# Designing a minibinder against a Rap1a immunity protein domain

The target is a Rap1a immunity protein domain-containing protein from Gammaproteobacteria.

Target sequence: MKVSKVILIVGMFFLFTNQVNALSVSNYKKLKKDDFSILKTHVNGVGQGIGWGNTLVENRLKQKLYCSPQKIALNAGNFITIIDTEIESGNWENTDPIELILIIGLEKTFPCE

Starting minibinder sequence: SEYLDADELLDAFLSAVDRKGLKVDEDLEEKLEDVMEAVLKSKNHEEFSDVVAKKTKKIDDEYVKLFLQNYLFDFPEEGEDGVYFPKKEVLSA

Modelled complex:
């Protein structure tokens, strides 16, 4: 294979993969089955990011999206359980992003006041 | 054995929750025992995850529930016939 063809193939691959996609319900279930460690790492990263966002919103707007207990640090097991509970409700489609599902699930699980 | 049974997993968790200063009464301990028995029957990570979500719903103590969910996800290994909790990792944690 000529060097310029390899560069074109790699370049075209980057064009098709430059989009950042949220993790769909269907792909979440696939990762849980096929790559549990990767799922835990992804969901924990998303959940911790949402948690810092919640802190920042509180500092700037004096309101929180959700109110988890301050003495317990949430991590992957909590986030996966919240996602699974929300998916079980039947209100979500296989194409829906688990990142949004986690936000909604956190609000339902830890209501403020 | 290399892996914890339900009673051993429960005892390990009760020690961990005690170190966190969380309290477990007799009713809660019974629910925890049910959780440990159920998760050890899981065939794979997908079933394990669903069992944790389903069984921890019965736990009213929010701090123990949240700690349990994290605890159970830290250690499990998937084998050919099920999900297992290795003694070395759990008891050294």
């Amino acid at each position: 294979m000529k060097v310029s063809k390899v560069i074109l193939i790699v370049g075209m691959f980057f064009l098709f993969t430059n989009q950042v996609n949220a993790l769909s319900v269907s792909n979440y279930k696939k990762l849980k089955k096929d790559d549990f460690s990767i799922l835990k790492t992804h969901v924990n990263g998303v959940g911790q990011g949402i948690g810092w966002g919640n802190t920042l919103v509180e500092n700037r707007l004096k309101q929180k999206l959700y109110c988890s207990p301050q003495k317990i640090a949430l991590n992957a097991g909590n986030f996966i359980t919240i996602i699974d509970t929300e998916i079980e409700s039947g209100n979500w489609e296989n194409t829906d992003p688990i990142e949004l599902i986690l936000i909604i699930g956190l609000e339902k699980t830890f209501p403020c006041e | 054995s290399e892996y914890l049974d339900a009673d051993e997993l429960l005892d390990a968790f009760l020690s961990a929750v005690d170190r966190k200063g969380l309290k477990v009464d007799e009713d809660l301990e019974e629910k925890l025992e049910d959780v440990m028995e159920a998760v050890l029957k899981s065939k794979n990570h997908e079933e394990f995850s669903d069992v944790v979500a389903k069984k921890t719903k019965k736990i009213d103590d929010e701090y123990v529930k949240l700690f349990l969910q994290n605890y159970l996800f830290d250690f499990p290994e998937e084998g050919e016939d099920g999900v297992y909790f290795p003694k070395k990792e759990v008891l050294s944690a």

All structures here, and every gain or loss in binding, are computational predictions that no measurement has confirmed.

## The binder's surface and helix 3

The first candidate, p.Glu29Lys, scores below the starting design. Position 29, in binder helix 2, has no lasting contact with the target as either glutamate or lysine. The change reverses a charge, but the contacts do not explain the drop, and it is not kept.

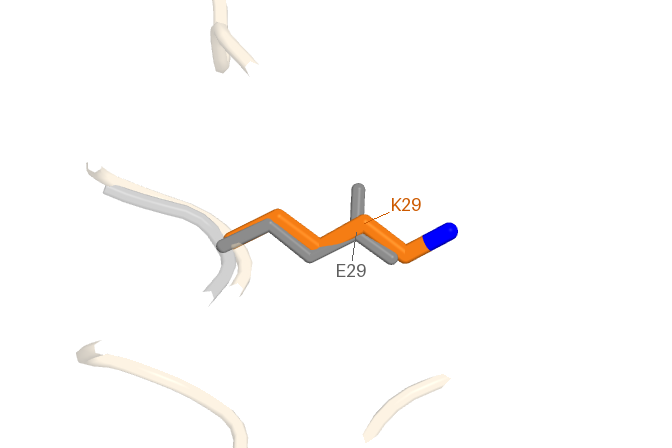
Close-up of p.Glu29Lys with the old side chain in gray and the new in orange; target residues, blue in these views, are too distant to appear. Only one of the repeated predictions is pictured each time, with dashes for its possible hydrogen bonds; the text follows the consensus of the predictions, so the two can differ.

With p.Lys20Gln, the design scores above the start and becomes the current lead. This position in binder helix 1 loses a positive charge while staying polar. Neither side chain holds on to the target, so the gain has no visible cause at the interface.

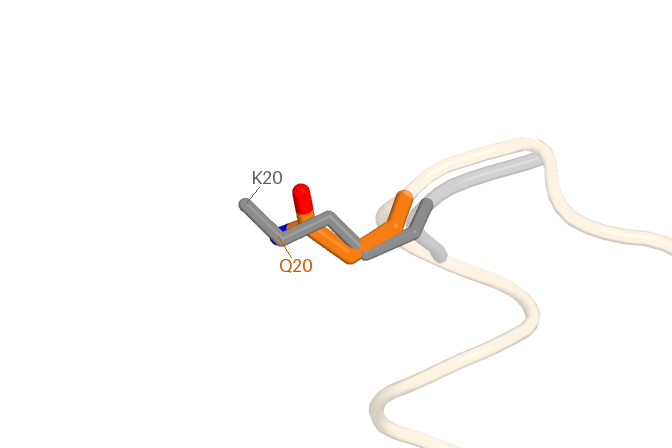
Close-up of p.Lys20Gln, with no target residue near enough to draw.

The change p.Ser49Ala scores level with the current lead and is set aside. In binder helix 3, alanine rests against target Lys32 just as serine does, which suggests that the hydroxyl is dispensable. Binder Asp50 also ceases to sit near the like-charged target Glu88, with no evident benefit.

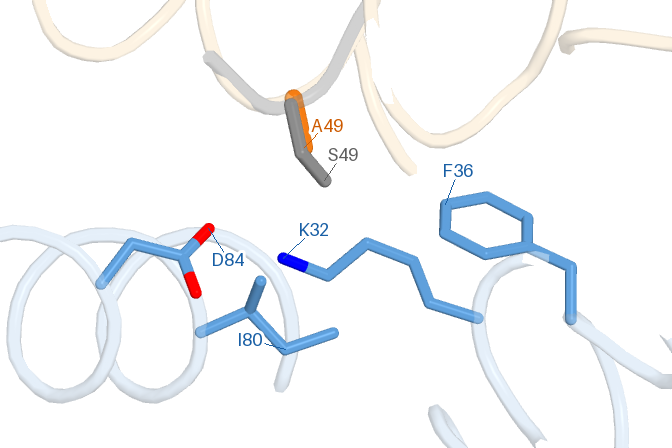
Close-up of p.Ser49Ala with target Lys32, Phe36, Ile80 and Asp84.

Next, p.Glu89Lys leaves the score about where it was. Neither residue at this site in binder helix 5 engages the target, and Glu89 stays.

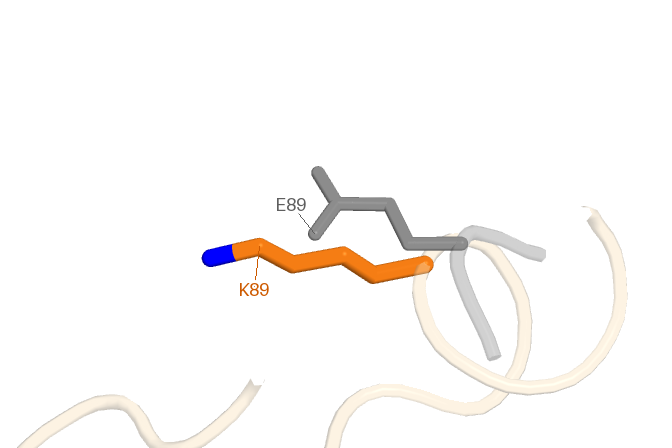
Close-up of p.Glu89Lys, with no target residue within drawing range.

## Helix 4 and its neighbours

The pair p.Tyr63Val/p.Phe73Trp scores far below the current lead. Both sites lie in binder helix 4. Tyr63 lies against target Pro69, Lys71 and Ile72, whereas the shorter valine only grazes Pro69 and Lys71. Trp73 retains phenylalanine's packing against target Phe36, Gly77 and Ile80, along with its backbone hydrogen bond to target Lys40.

Between them, binder Asn70 trades its hydrogen bond to the backbone of target Asn78 for one to target Asn75. A bulkier ring or a β-branched valine might disturb how the helix sits, but the two effects cannot be separated. Both changes are dropped.

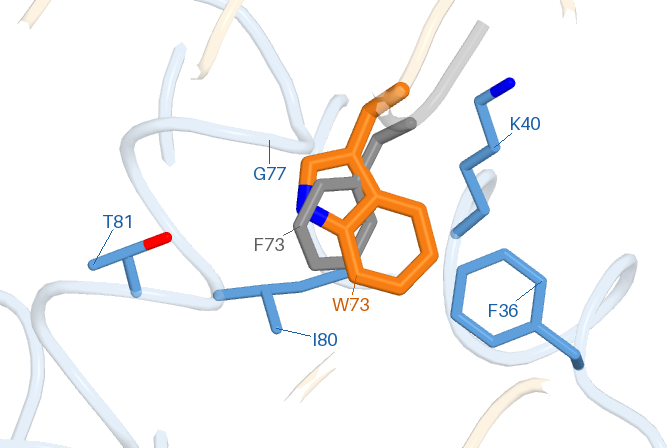
Close-up of p.Phe73Trp with target Phe36, Lys40, Gly77, Ile80 and Thr81.

The candidate p.His45Asp/p.Glu62Trp is greatly inferior by the score and is discarded. In binder helix 3, Asp45 still meets target Phe36, though a carboxylate is generally a poor partner for an aromatic face. In helix 4, Trp62 leans on target Phe110, where glutamate touched target Pro69.

Binder Asp50 gains a salt bridge to target Lys32 but comes close to the like-charged target Asp84. Binder Leu66 loses target Leu74, and binder Asn70 again loses its bond to the target Asn78 backbone. The new contacts may come at the expense of the fit of helix 4, with either change a possible cause.

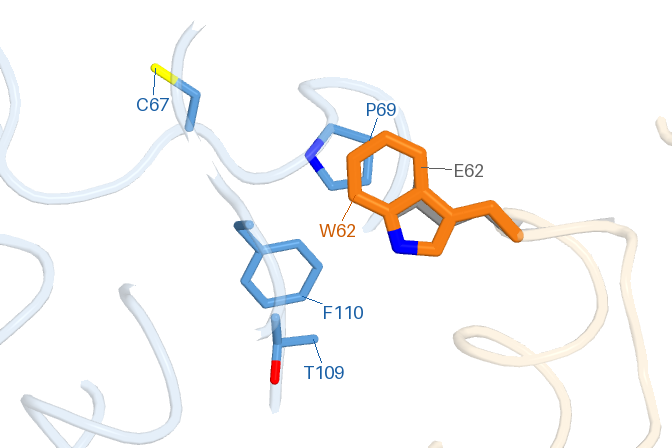
Close-up of p.Glu62Trp with target Cys67, Pro69, Thr109 and Phe110.

For p.Thr56Tyr/p.Leu66Gln, the score falls far below that of the current lead, so neither is kept. In binder helix 3, Thr56 only brushes target Thr81, while tyrosine packs against it and hydrogen-bonds to target Thr85. In helix 4, Leu66 nestles among the nonpolar target residues Pro69, Ile72, Leu74 and Phe110. Glutamine keeps only Phe110 from that cluster and adds a side-chain hydrogen bond to target Asn78. Binder Asn70 once more loses its bond to the backbone of that residue.

The added hydrogen bonds probably fail to repay the lost hydrophobic packing, although Tyr56 could share the blame.

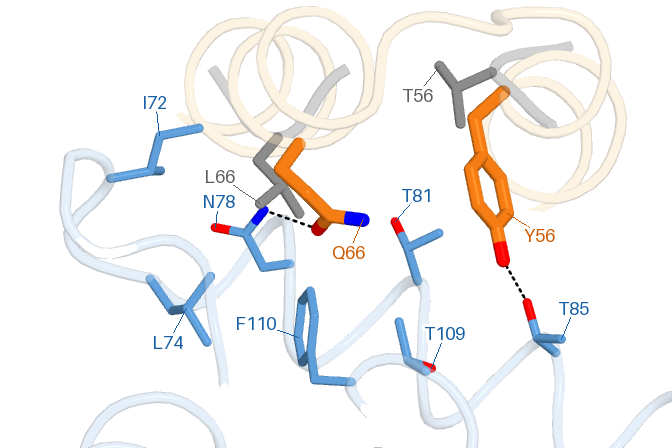
Close-up of p.Thr56Tyr/p.Leu66Gln with target Ile72, Leu74, Asn78, Thr81, Thr85 and Phe110.

On its own, p.Tyr63Asp is superior by the score and becomes the current lead, carrying Gln20 with it. Aspartate keeps contact with target Lys71 and Ile72 but gives up target Pro69, as does binder Glu62. Meanwhile, binder Leu66 gains packing against target Asn78, and binder Phe67 reaches target Ile72.

An acidic side chain plausibly suits the neighbourhood of Lys71, although no salt bridge appears in this model. The aromatic ring is evidently unnecessary here, so its removal alone is unlikely to explain the earlier result with Val63.

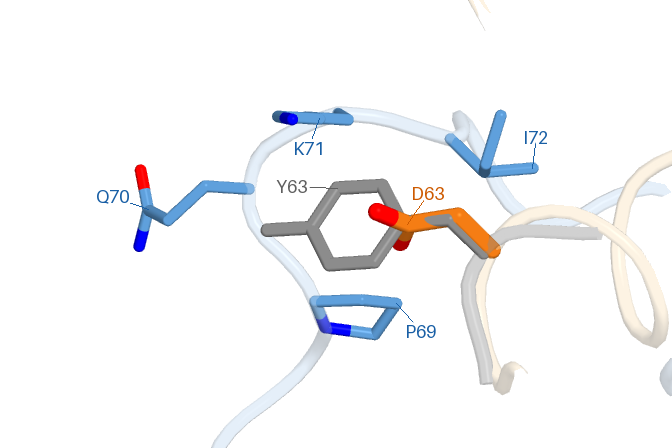
Close-up of p.Tyr63Asp with target Pro69, Gln70, Lys71 and Ile72.

Combining p.Glu62Lys/p.Phe73Asp gives a candidate that scores far below the current lead and goes no further. Binder Glu62 now only skims target Thr109 and Phe110, and lysine makes no stable contact. Asp73 forms a salt bridge with target Lys40 and a hydrogen bond to the backbone of target Gly77, but abandons target Phe36 and Ile80. Farther along the helix, binder Asp63 loses target Lys71 and Ile72, and binder Leu66 also loses Ile72.

The new polar links seem a poor exchange for an aromatic ring on a hydrophobic patch, though Lys62 may contribute to the fall.

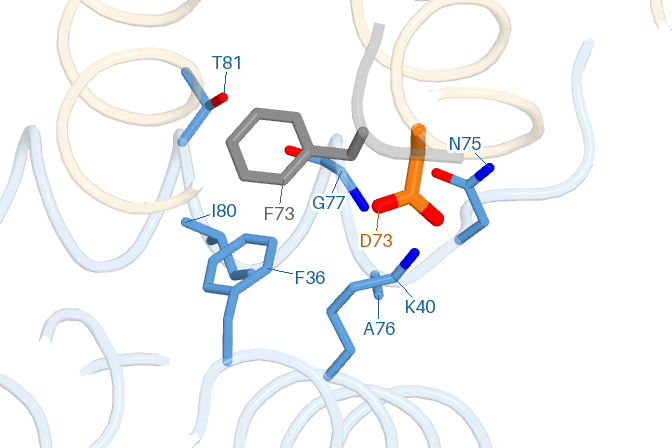
Close-up of p.Phe73Asp with target Phe36, Lys40, Asn75, Ala76, Gly77 and Ile80.

The score is essentially unchanged by p.Asp18Lys. This position in binder helix 1 has no persistent target partner with either charge, and Asp18 is retained.

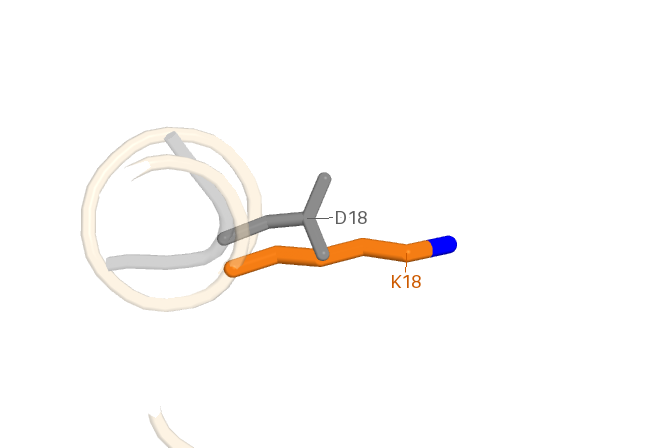
Close-up of p.Asp18Lys, with no target residue close enough to show.

The candidate p.Glu62Asp/p.Phe73Gln is far inferior by the score, and the current lead stands. Shortening binder Glu62 removes its faint contacts. Gln73 preserves the backbone hydrogen bond to target Lys40 and still touches target Phe36 and Gly77, but no longer reaches target Ile80. A new salt bridge between binder Lys57 and target Glu88 does not rescue the design.

Both polar replacements at position 73 thus lose Ile80, which points to a need for nonpolar surface there. Each arrives with a change at position 62, however, so this remains an inference.

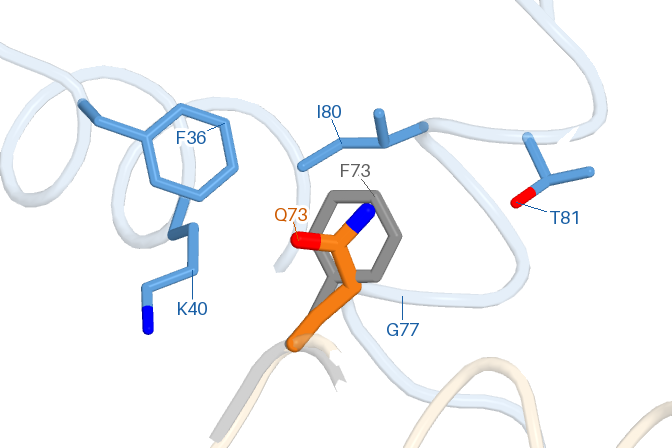
Close-up of p.Phe73Gln with target Phe36, Lys40, Gly77, Ile80 and Thr81.

In binder helix 2, p.Glu37Lys scores on a par with the current lead and is not adopted. Neither side chain makes a sustained contact with the target.

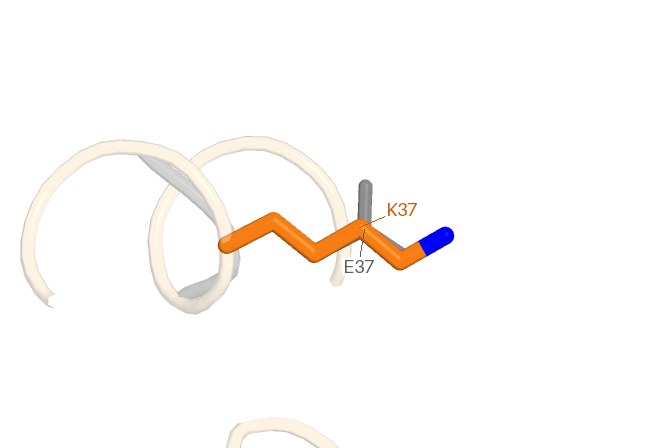
Close-up of p.Glu37Lys, with no target residue near enough to appear.

With p.Leu22Val/p.Asn70His, the design scores below the current lead, and both changes are left behind. Leu22, in a binder loop, lightly touches target Ile72, a contact that valine loses. Binder Asn70 hydrogen-bonds to the backbone of target Ala73, Gly77 and Asn78, and to the Asn78 side chain. Histidine keeps the Ala73 bond and bonds to target Asn75, but loses the links to Gly77 and Asn78.

Binder Leu66 also loses packing against target Leu74 and Asn78, while binder Asp63 gains a salt bridge to target Lys71. Asparagine's compact amide, which both donates and accepts hydrogen bonds, probably fits this backbone better than a ring, though the effect of Val22 is not isolated.

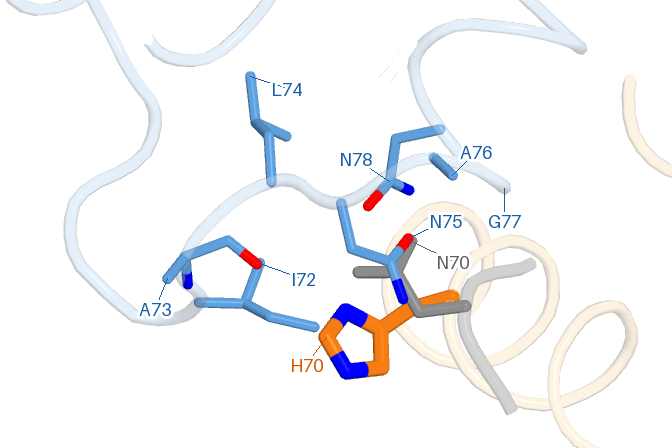
Close-up of p.Asn70His with the target stretch from Ile72 to Asn78.

The conservative p.Glu2Asp makes no real difference to the score and is not carried forward. It shortens an acidic side chain in the binder's N-terminal loop, which has no regular target contact at this position before or after.

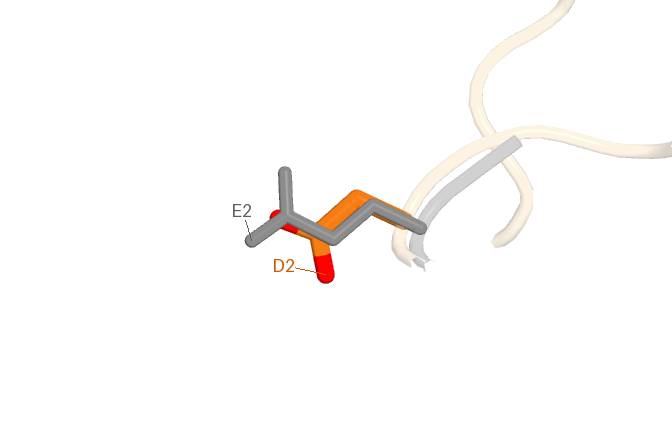
Close-up of p.Glu2Asp, with no target residue in range.

## Around target Phe36 and Lys32

The pair p.Phe73Tyr/p.Pro76Val scores above the current lead and replaces it, keeping Gln20 and Asp63. Binder Tyr73 preserves the packing against target Phe36, Gly77 and Ile80 and the backbone bond to target Lys40, with no new bond from its hydroxyl. In the binder loop that follows, Pro76 only just reaches Phe36, whereas valine packs against it. Binder Phe48 now joins in as well.

Fuller nonpolar coverage of Phe36 is a plausible source of the gain, but neither change can be credited alone.

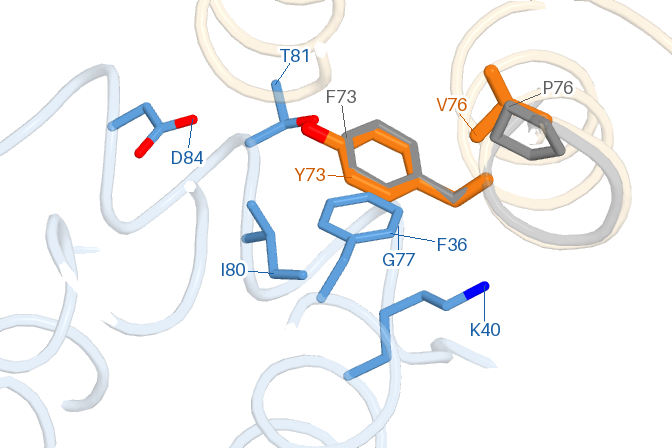
Close-up of p.Phe73Tyr/p.Pro76Val with target Phe36, Lys40, Gly77, Ile80, Thr81 and Asp84.

By the score, p.His45Met is about equal to the current lead, so His45 remains. Methionine packs against target Phe36 as histidine does, and binder Ser49 gains a hydrogen bond to target Lys32. Binder Phe48 and Val76, however, lose contact with Phe36. These gains and losses may cancel.

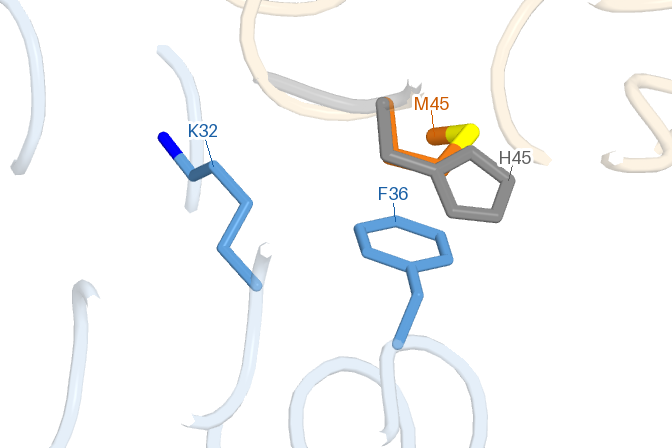
Close-up of p.His45Met with target Lys32 and Phe36.

The candidate p.Glu46Trp/p.Asp63Glu scores much the same as the current lead and is not taken up. In binder helix 3, Glu46 lies along target Lys32 and Lys33, while tryptophan lies along target Lys29 and Lys32. The long aliphatic stems of lysines can accommodate either kind of neighbour. Glu63 keeps aspartate's contacts with target Lys71 and Ile72. Binder Glu62 regains target Pro69, and binder Phe67 loses Ile72. Both sites look tolerant, unless opposing effects offset each other.

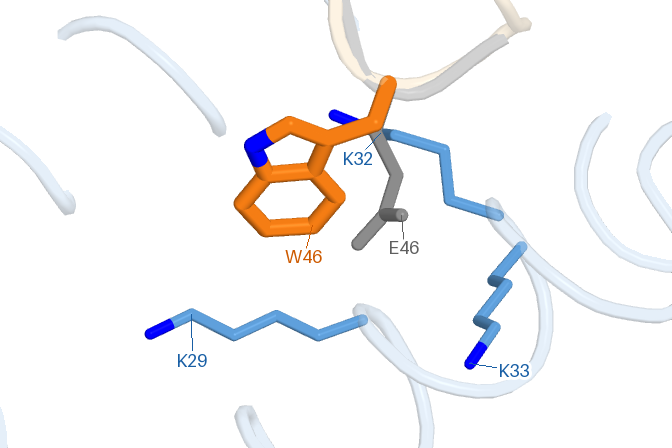
Close-up of p.Glu46Trp with target Lys29, Lys32 and Lys33.

## The interface as a whole

The best design overall carries p.Lys20Gln/p.Tyr63Asp/p.Phe73Tyr/p.Pro76Val. It scores far above the starting design, and its interface is predicted with confidence.

Final sequence: SEYLDADELLDAFLSAVDRQGLKVDEDLEEKLEDVMEAVLKSKNHEEFSDVVAKKTKKIDDEDVKLFLQNYLYDFVEEGEDGVYFPKKEVLSA

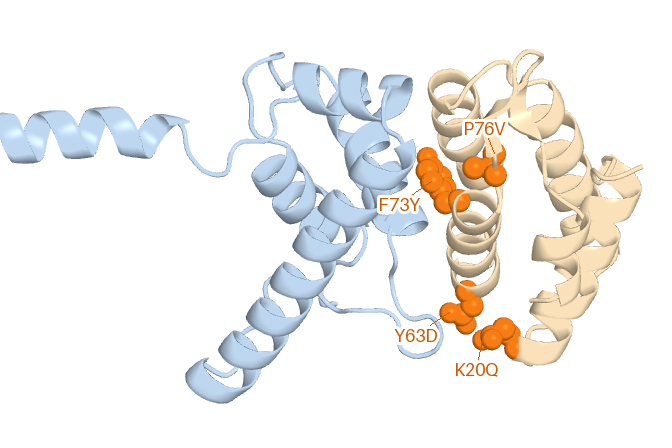
The whole final complex, with the target in pale blue, the binder in pale orange and the side chains that differ from the start as orange spheres.

The predictions favor an interface carried by binder helix 4, with nonpolar packing on either side of a hydrogen-bonded centre. Position 66 suits leucine, set among target Pro69, Ile72, Leu74 and Phe110. Position 70 suits asparagine, which bonds to the target backbone at Ala73, Gly77 and Asn78, with binder Gln69 also bonding to Asn78. Position 73 suits tyrosine or phenylalanine against target Phe36, Gly77 and Ile80, while binder His45, Phe48 and Val76 help cover Phe36. Beside target Lys71, position 63 favors an acidic residue over tyrosine. Binder positions 46 and 49 appear more forgiving, and the preference for Gln20 is unexplained.

The predictions argue against polar replacements at 66 or 73, histidine at 70 and possibly tryptophan at 73, with the caution that each was tested alongside another change. Swapping negative for positive charge away from the interface brings no predicted gain. Above all, they favor preserving the hydrophobic packing and the Asn70 network over adding hydrogen bonds or salt bridges at their expense.